# Shaping an antibody Fv against a helix-turn-helix protein

The starting design is an antibody Fv set against a helix-turn-helix DNA binding domain protein, or possibly one domain of it.

Target sequence: MTAETEASAYGRAYTRLLGELVEELRRSGNLGRPARRVANARIDGMRRGLLAILQADHFMTEDYAASVILTHAGSYCE

Starting design: VH: EVQLVESGGGLVKPGGSLKLSCAASGFTSDFILSSWVRQSPEKRLEWVAEVFDPGNTKYYPDTLTGRFTISRDNAKNTLYLEMTSLRSEDTAMYYCASYRSRRLYWGQGTLVTVSA VL: DIVMTQSPSSLAVSVGEKVTMSCRSSQSLFSSSTGRNDLAWFQQKPGQSPKMLIYWASNRQSGVPDRFTGSGSGTDFTLTISSVQAEDLAVYYCKQHKTQGTFGGGTKLEIK

Structure prediction before any mutation:
């Protein structure tokens, strides 16, 4: 696998997982307490996955990666 | 092959300004972290700015906030560092670097000398 | 800020000898989000820009010879060169990326 092909795979994985996170966030606003606890766990897992991709691919600090994710998630909500 | 080439260094008086450029080739411009790292005459390395595309999210060390601005022109595939209010301690070799696919690429550096 | 301390500041060895150098951080570099230590080793040969050798404390970058080994966790990290070659003449830096990235002061390796 070439460096460019590998980079494309990371970008696609990040974009897909970001979309799943945004969908879970939209759904969680309509849930009762037990279902919201499960949704919150999924949201946390997805966010950790996005952090891992950014930190693994680009060696970002944890705080910087979190701000990138927040910016990208905000763009989806608009 | 990936290549990064810095330019724009030179001699400047304290309080002056410089804008450094880093021309990149061999990359697609998407999903890339770009940074500037400087090396003092004492060989100490210090990260000075980062920007991630897409989203244009920028990050600076607290000690340099407000004096240095990183930017990127994706049409030209060029990274910039605008430095203002320069001081003698900003004298260093300035390298651009790009992170992609767990690979870190460096340019050759451009020398900035701040002296009265 | 996380302070990175490298030792020794310099050393000289003959070709074929084993070299070990140390990097200590003022705080743990373990990242709970990735399960890894946010520590990299860089090599800078005379007149050249730095080059990443090791990432996540122990992973060799593509193209880096097997003689380079990174080890350690938390706050204590080691770079080992099992059989030094003439081309290994360089300054070696560690860098953390858990917070605002900081470099150690470097270890200069000279060849006798």
């Amino acid at each position: 696998m070439t460096a460019e092909t590998e980079a494309s795979a990371y970008g696609r994985a990040y974009t897909r997982l970001l979309g799943e996170l945004v969908e879970e966030l939209r759904r969680s606003g309509n849930l009762g307490r037990p279902a919201r606890r499960v949704a919150n766990a999924r949201i946390d897992g997805m966010r950790r996955g996005l952090l891992a991709i950014l930190q693994a691919d680009h060696f970002m600090t944890e705080d910087y990666a979190a701000s990138v994710i927040l910016t990208h998630a905000g763009s989806y909500c608009e | 092959e990936v290549q990064l080439v810095e330019s724009g260094g030179g001699l400047v008086k304290p309080g002056g300004s410089l804008k450094l450029s880093c021309a990149a080739s061999g990359f697609t411009s998407d999903f890339i972290l770009s940074s500037w790292v400087r090396q003092s005459p004492e060989k100490r390395l210090e990260w000075v700015a980062e920007v991630f595309d897409p989203g244009n999210t920028k990050y600076y060390p607290d000690t340099l906030t407000g004096r240095f601005t990183i930017s990127r022109d994706n049409a030209k595939n060029t990274l910039y560092l605008e430095m203002t209010s320069l001081r003698s301690e900003d004298t260093a070799m300035y390298y651009c670097a790009s992170y992609r696919s767990r690979r870190l690429y460096w340019g050759q550096g451009t020398l900035v000398t701040v002296s009265a | 800020d996380i302070v990175m301390t490298q030792s020794p500041s310099s050393l000289a060895v003959s070709v074929g000898e084993k070299v070990t150098m140390s990097c200590r951080s003022s705080q743990s570099l373990f990242s709970s989000s990735t399960g890894r230590n946010d520590l990299a080793w860089f090599q800078q040969k005379p007149g050249q820009s730095p080059k990443m050798l090791i990432y996540w404390a122990s992973n060799r970058q593509s193209g880096v010879p097997d003689r380079f080994t990174g080890s350690g966790s938390g706050t204590d990290f080691t770079l080992t060169i099992s059989s030094v070659q003439a081309e290994d003449l360089a300054v070696y830096y560690c860098k953390q990326h858990k917070t605002q990235g900081t470099f150690g002061g470097g270890t200069k390796l000279e060849i006798k």

Numbering runs sequentially along each chain, not by an antibody convention. Binder residues are marked heavy-chain or light-chain; all others belong to the target. Nothing here is measured: the structures are modelled, and every effect on binding is a computed judgement of those models.

Heavy-chain CDR-H1 and CDR-H2 cover the target's H58, Y64 and nearby helical side chains. CDR-H3 reaches the N-terminal segment and D57, while the light chain gathers around F59. Each variant is compared with the parent, meaning the best design so far.

## The surface around Y64 and the light-chain edge

Is heavy-chain F52->H / light-chain S33->N expected to enhance or reduce affinity?

Result: Expected to reduce it. In the parent, heavy-chain F52 lies against L54, H58, M60, V68 and H72, whereas light-chain S33 only grazes Q55 and E62. The variant cannot be placed reliably. A polar histidine may suit this largely hydrophobic patch poorly, though either edit could be responsible. The parent stays.

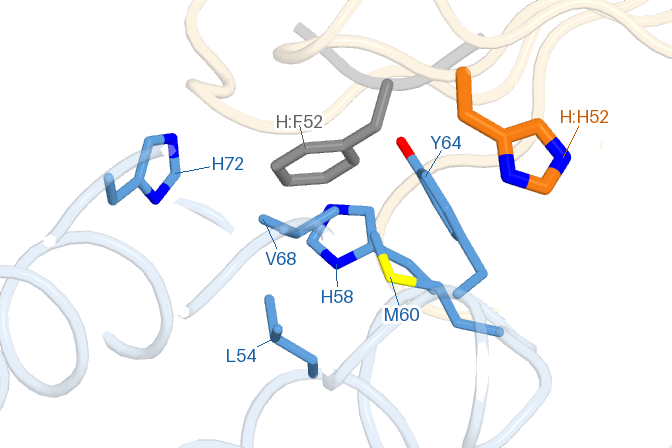
Heavy-chain F52->H beside L54, H58, M60, Y64, V68 and H72, with the old side chain gray, the new one orange and target residues blue. Here and below, any dashes link polar atoms that lie close in one sampled model; only those that persist from model to model count as bonds in the text.

Should heavy-chain I32->V be considered a downgrade from the parent?

Result: No, a predicted upgrade, and it is carried forward. Both side chains merely brush H58. Nearby, H72 loses its contact with heavy-chain F52 and rests against heavy-chain P54 instead of hydrogen-bonding to its backbone. These shifts do not explain the gain.

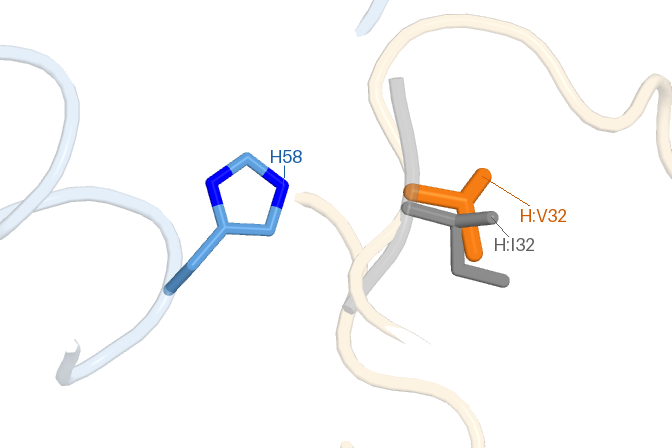
Heavy-chain I32->V near H58.

Does heavy-chain L33->V / heavy-chain F52->V / light-chain Y55->G weaken the modelled interaction?

Result: Yes, greatly, and the edits are dropped. Heavy-chain L33 covers H58, M60 and Y64, heavy-chain F52 covers the adjoining patch, and light-chain Y55 meets F59. Shrinking them together leaves no dependable binding mode, plausibly because so much nonpolar surface disappears.

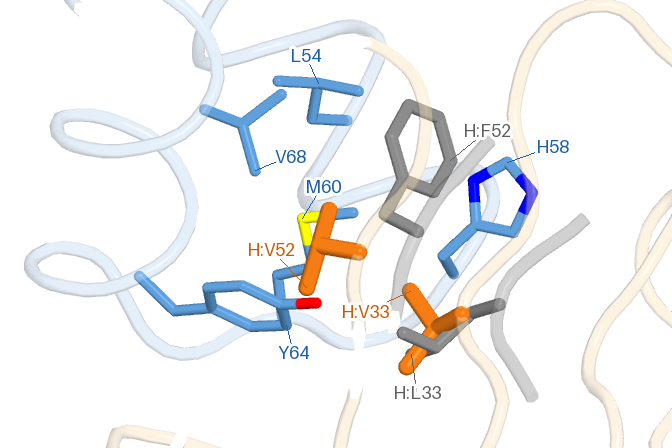
Heavy-chain F52->V and L33->V, laid onto the parent's pose, with L54, H58, M60, Y64 and V68.

Is light-chain S33->T expected to enhance or reduce affinity?

Result: Expected to do neither. In this parent the serine hydrogen-bonds to Q55 and E62. Threonine keeps a hydroxyl and the E62 bond, so the Q55 bond seems dispensable. The parent stays.

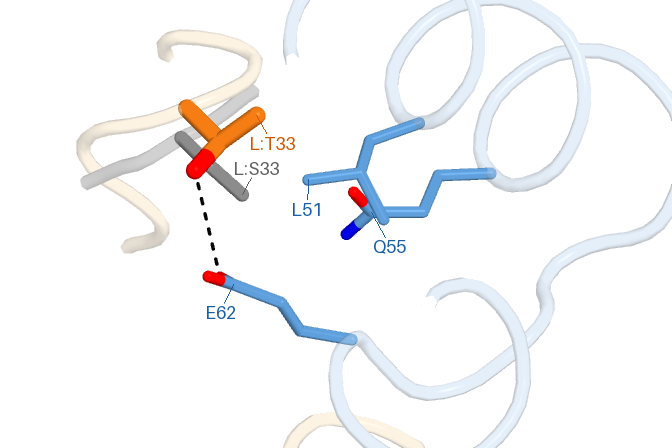
Light-chain S33->T beside L51, Q55 and E62.

Is heavy-chain F52->L a step down from the parent?

Result: Yes, a large predicted downgrade, and it is discarded. The phenylalanine spans L54, H58, M60 and V68; with leucine, the model finds no convincing placement. This lone edit suggests that hydrophobicity is not enough and that the broad, flat ring matters.

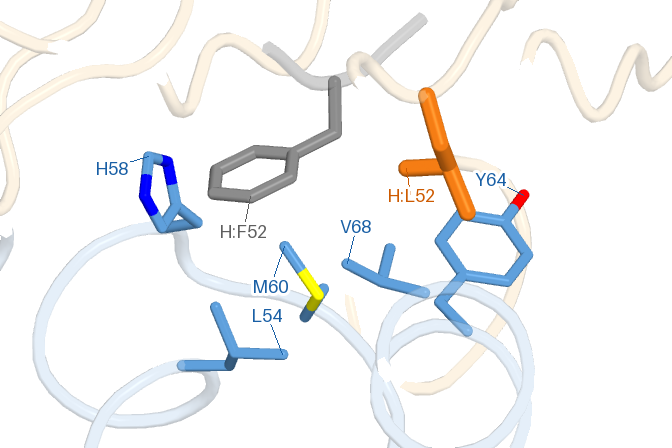
Heavy-chain F52->L among L54, H58, M60, Y64 and V68.

Does heavy-chain T28->H / heavy-chain T57->I weaken the interaction?

Result: No, it is predicted to tighten greatly, and both edits join the parent. Heavy-chain T28 hydrogen-bonds to E4; the histidine bonds to it backbone to backbone and lies along T5, E6 and A7. Heavy-chain T57 sits against Y64 and V68; the isoleucine keeps the backbone bond to Y64 and covers V68, T71 and H72.

Heavy-chain F52 and P54 recover their earlier H72 contacts, although heavy-chain R100 loses its salt bridge to E4. Wider coverage at both sites probably helps, but the credit cannot be divided.

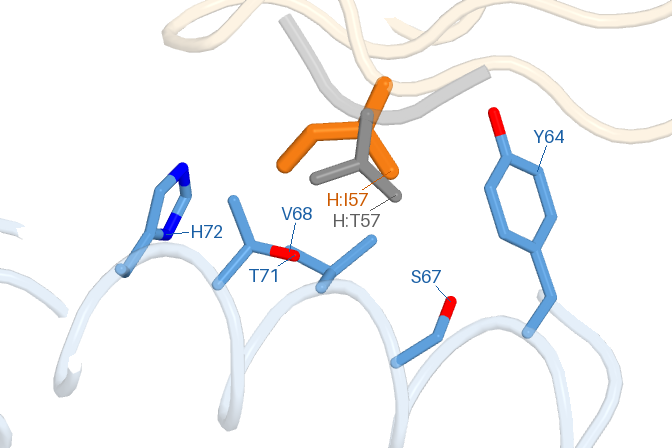
Heavy-chain T57->I beside Y64, S67, V68, T71 and H72.

Is heavy-chain F52->L / heavy-chain I57->R / light-chain S33->T expected to enhance or reduce affinity?

Result: Expected to reduce it sharply, so the parent stays. The variant has no reliable placement. It removes the ring and puts a charge where isoleucine meets V68, T71 and H72. The leucine was already very damaging alone and the threonine neutral, so little can be concluded about the arginine.

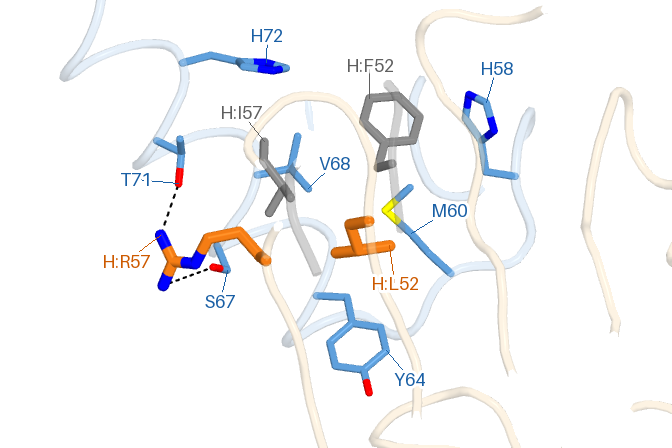
Heavy-chain F52->L and I57->R with H58, M60, Y64, S67, V68, T71 and H72.

Should heavy-chain G55->H / light-chain W56->R / light-chain Q100->H count as a downgrade?

Result: Yes, a large predicted one, and none is kept. Light-chain W56 rests against A56 and F59, while heavy-chain G55 only skims H72 and light-chain Q100 skims T61 and D63. The variant's position is uncertain. Swapping an aromatic partner of F59 for a charged one is a plausible cause, but it is not tested alone.

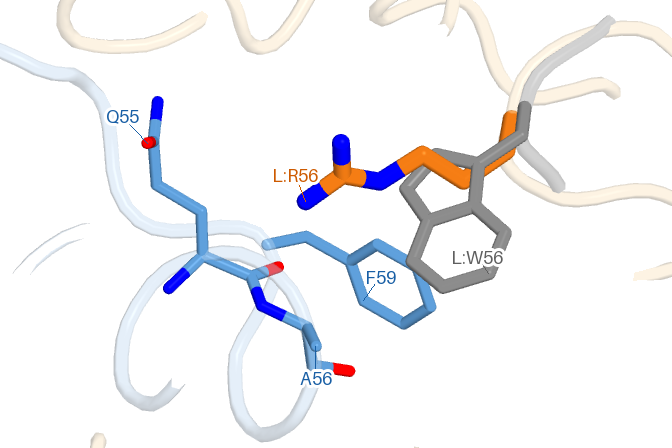
Light-chain W56->R, laid onto the parent's pose, with Q55, A56 and F59.

Does heavy-chain E50->Q weaken the interaction?

Result: No, it is predicted to be essentially unaffected. Either side chain leans on Y64, suggesting that the charge is unnecessary. Heavy-chain R100 regains its E4 salt bridge and light-chain S31 bonds to E62, without net benefit. The parent stays.

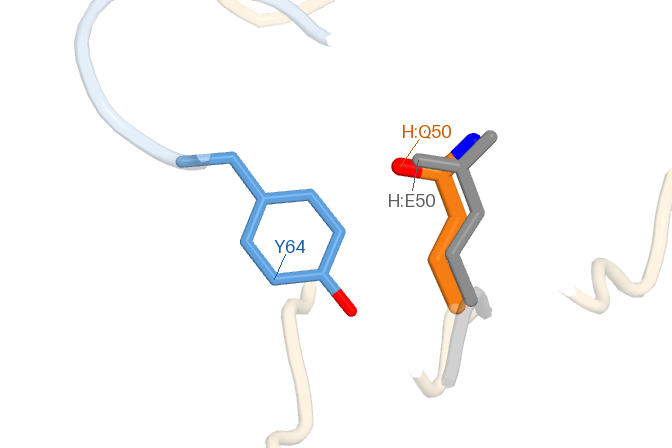
Heavy-chain E50->Q beside Y64.

## CDR-H3 and the central loop

Is heavy-chain R102->V expected to enhance or reduce affinity?

Result: Expected to reduce it, so arginine stays. The arginine hydrogen-bonds to Y10 and the A56 backbone, bonds to D57 through its own backbone, and touches F59. Valine retains only a faint contact with D57. It probably lacks the reach and hydrogen-bond donors this site favors.

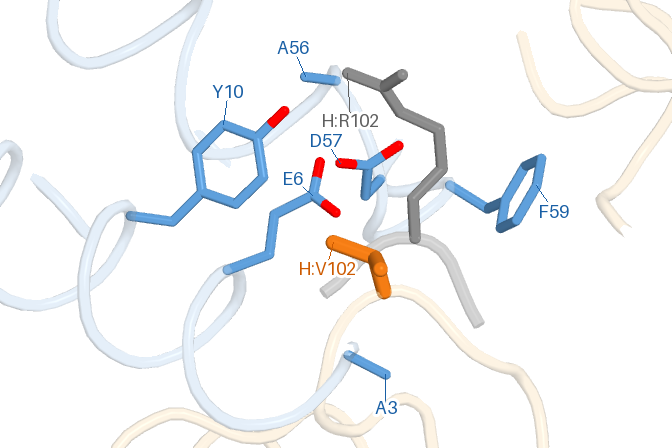
Heavy-chain R102->V with A3, E6, Y10, A56, D57 and F59.

Is heavy-chain Y99->Q a downgrade from the parent?

Result: No, a predicted upgrade, and it is adopted. Glutamine keeps the tyrosine's contacts with H58 and F59 and adds a hydrogen bond to the F59 backbone. Light-chain H97 also reaches M60, although heavy-chain Y59 lets go of T61 and D63. A flexible amide may complement the loop's backbone better than a bulky ring.

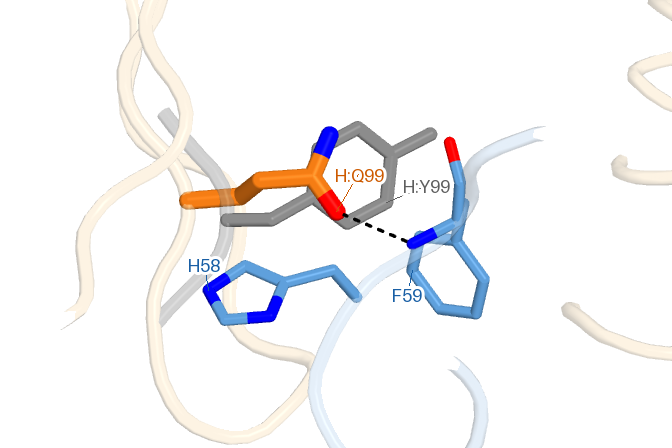
Heavy-chain Y99->Q beside H58 and F59.

Does heavy-chain F52->I / heavy-chain Y105->F weaken the modelled interaction?

Result: Yes, greatly, and the parent stays. Isoleucine touches Y64 and V68 but gives up the ring's contacts with L54, H58, M60 and H72. Without its hydroxyl, heavy-chain residue 105 loses its hydrogen bond to E4 and has no stable target contact. Heavy-chain V2 and H28 lose E4 too. Either edit could contribute.

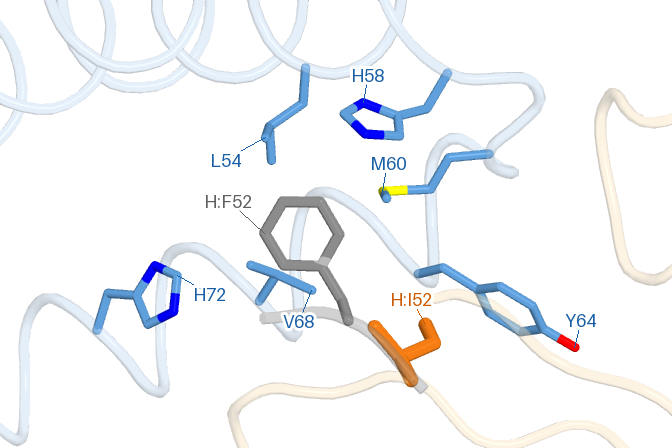
Heavy-chain F52->I among L54, H58, M60, Y64, V68 and H72.

## The margins near E4 and E62

Is heavy-chain F27->I / heavy-chain G55->D / light-chain K98->T expected to enhance or reduce affinity?

Result: Expected to reduce it, and the edits are dropped. All start from marginal contacts. The isoleucine remains peripheral, near E4 and T5; the aspartate meets H72; and the threonine touches M60 and Y64 and pairs backbones with F59. However, heavy-chain E50 and F52 lose interactions with Y64, and light-chain W56 leaves A56. The new contacts may come at the expense of better ones.

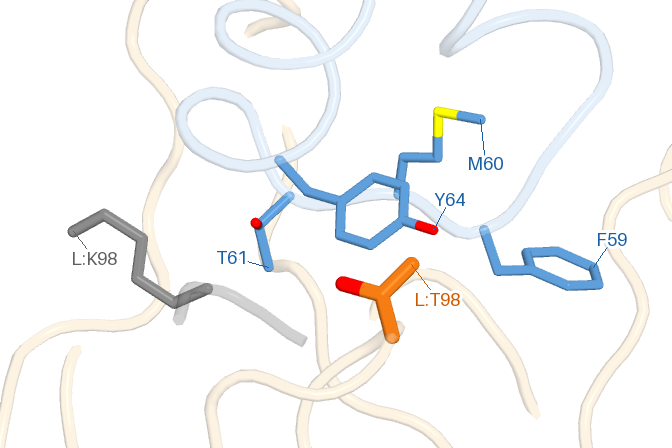
Light-chain K98->T with F59, M60, T61 and Y64, the parent laid onto the variant's pose.

Should heavy-chain R103->D be considered a downgrade?

Result: Yes, a predicted downgrade, so arginine stays. Its salt bridge with E4 gives way to neighboring negative charges, and repulsion is the likely cost.

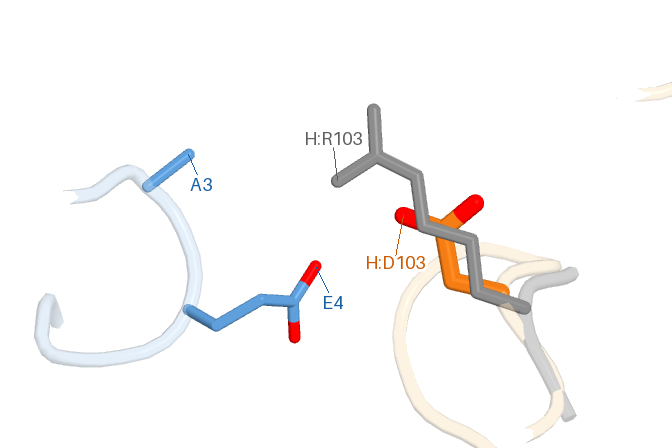
Heavy-chain R103->D near A3 and E4.

Does heavy-chain E50->D / heavy-chain S101->N / light-chain S33->Q weaken the interaction?

Result: No, it is predicted to tighten, and all are kept. The aspartate still meets Y64, and the asparagine preserves the backbone bond to D57. The longer glutamine trades serine's E62 hydrogen bond for one to the R48 backbone and lies against L51 and E62.

Heavy-chain Y59 again bonds to T61 and D63, while heavy-chain F52 loses M60 and heavy-chain R103 loses its salt bridge. The glutamine's reach is an appealing explanation, but no variant isolates it.

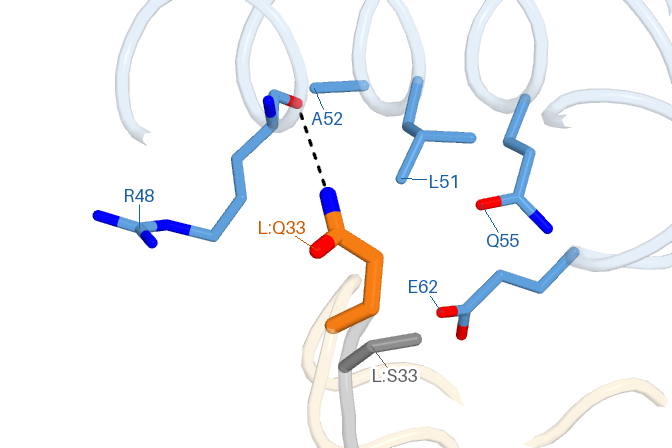
Light-chain S33->Q with R48, L51, A52, Q55 and E62.

## What the target wants from a binder

The best design carries heavy-chain T28->H / I32->V / E50->D / T57->I / Y99->Q / S101->N and light-chain S33->Q. It is predicted to bind far better than the start, with a confidently modelled interface.

Final design: VH: EVQLVESGGGLVKPGGSLKLSCAASGFHSDFVLSSWVRQSPEKRLEWVADVFDPGNIKYYPDTLTGRFTISRDNAKNTLYLEMTSLRSEDTAMYYCASQRNRRLYWGQGTLVTVSA VL: DIVMTQSPSSLAVSVGEKVTMSCRSSQSLFSSQTGRNDLAWFQQKPGQSPKMLIYWASNRQSGVPDRFTGSGSGTDFTLTISSVQAEDLAVYYCKQHKTQGTFGGGTKLEIK

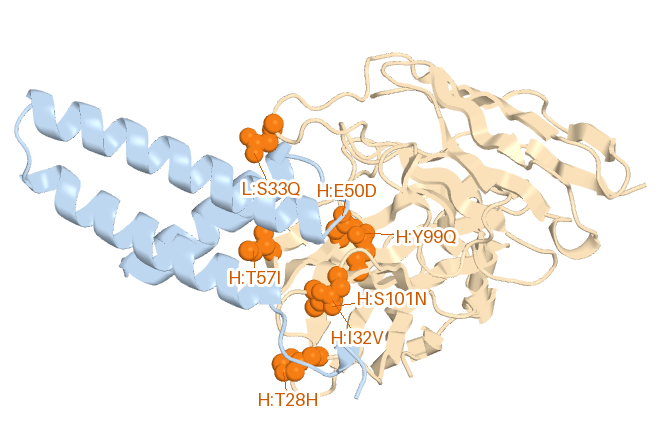
The final complex, target pale blue and binder pale orange, with side chains that differ from the start as orange spheres.

The predictions favor phenylalanine at heavy-chain 52, spanning L54, H58, V68 and H72; every variant replacing it fares worse. In CDR-H3 they favor a long hydrogen-bond donor, heavy-chain R102, at Y10 and A56, and an amide, heavy-chain Q99, at the F59 backbone. Valine is preferred to isoleucine at heavy-chain 32, for unclear reasons.

Heavy-chain H28 along the N-terminal segment, nonpolar heavy-chain I57 beside V68 and light-chain Q33 reaching R48 are supported only in combination. Likewise, light-chain Y55 and W56 around F59, and heavy-chain L33 and Y105, are replaced only within unfavorable groups of edits, so keeping them is prudent. Heavy-chain F31 makes broad contacts but is untested.

The models argue against smaller aliphatic residues at heavy-chain 52, a short nonpolar one at heavy-chain 102, and an acid facing E4 from heavy-chain 103.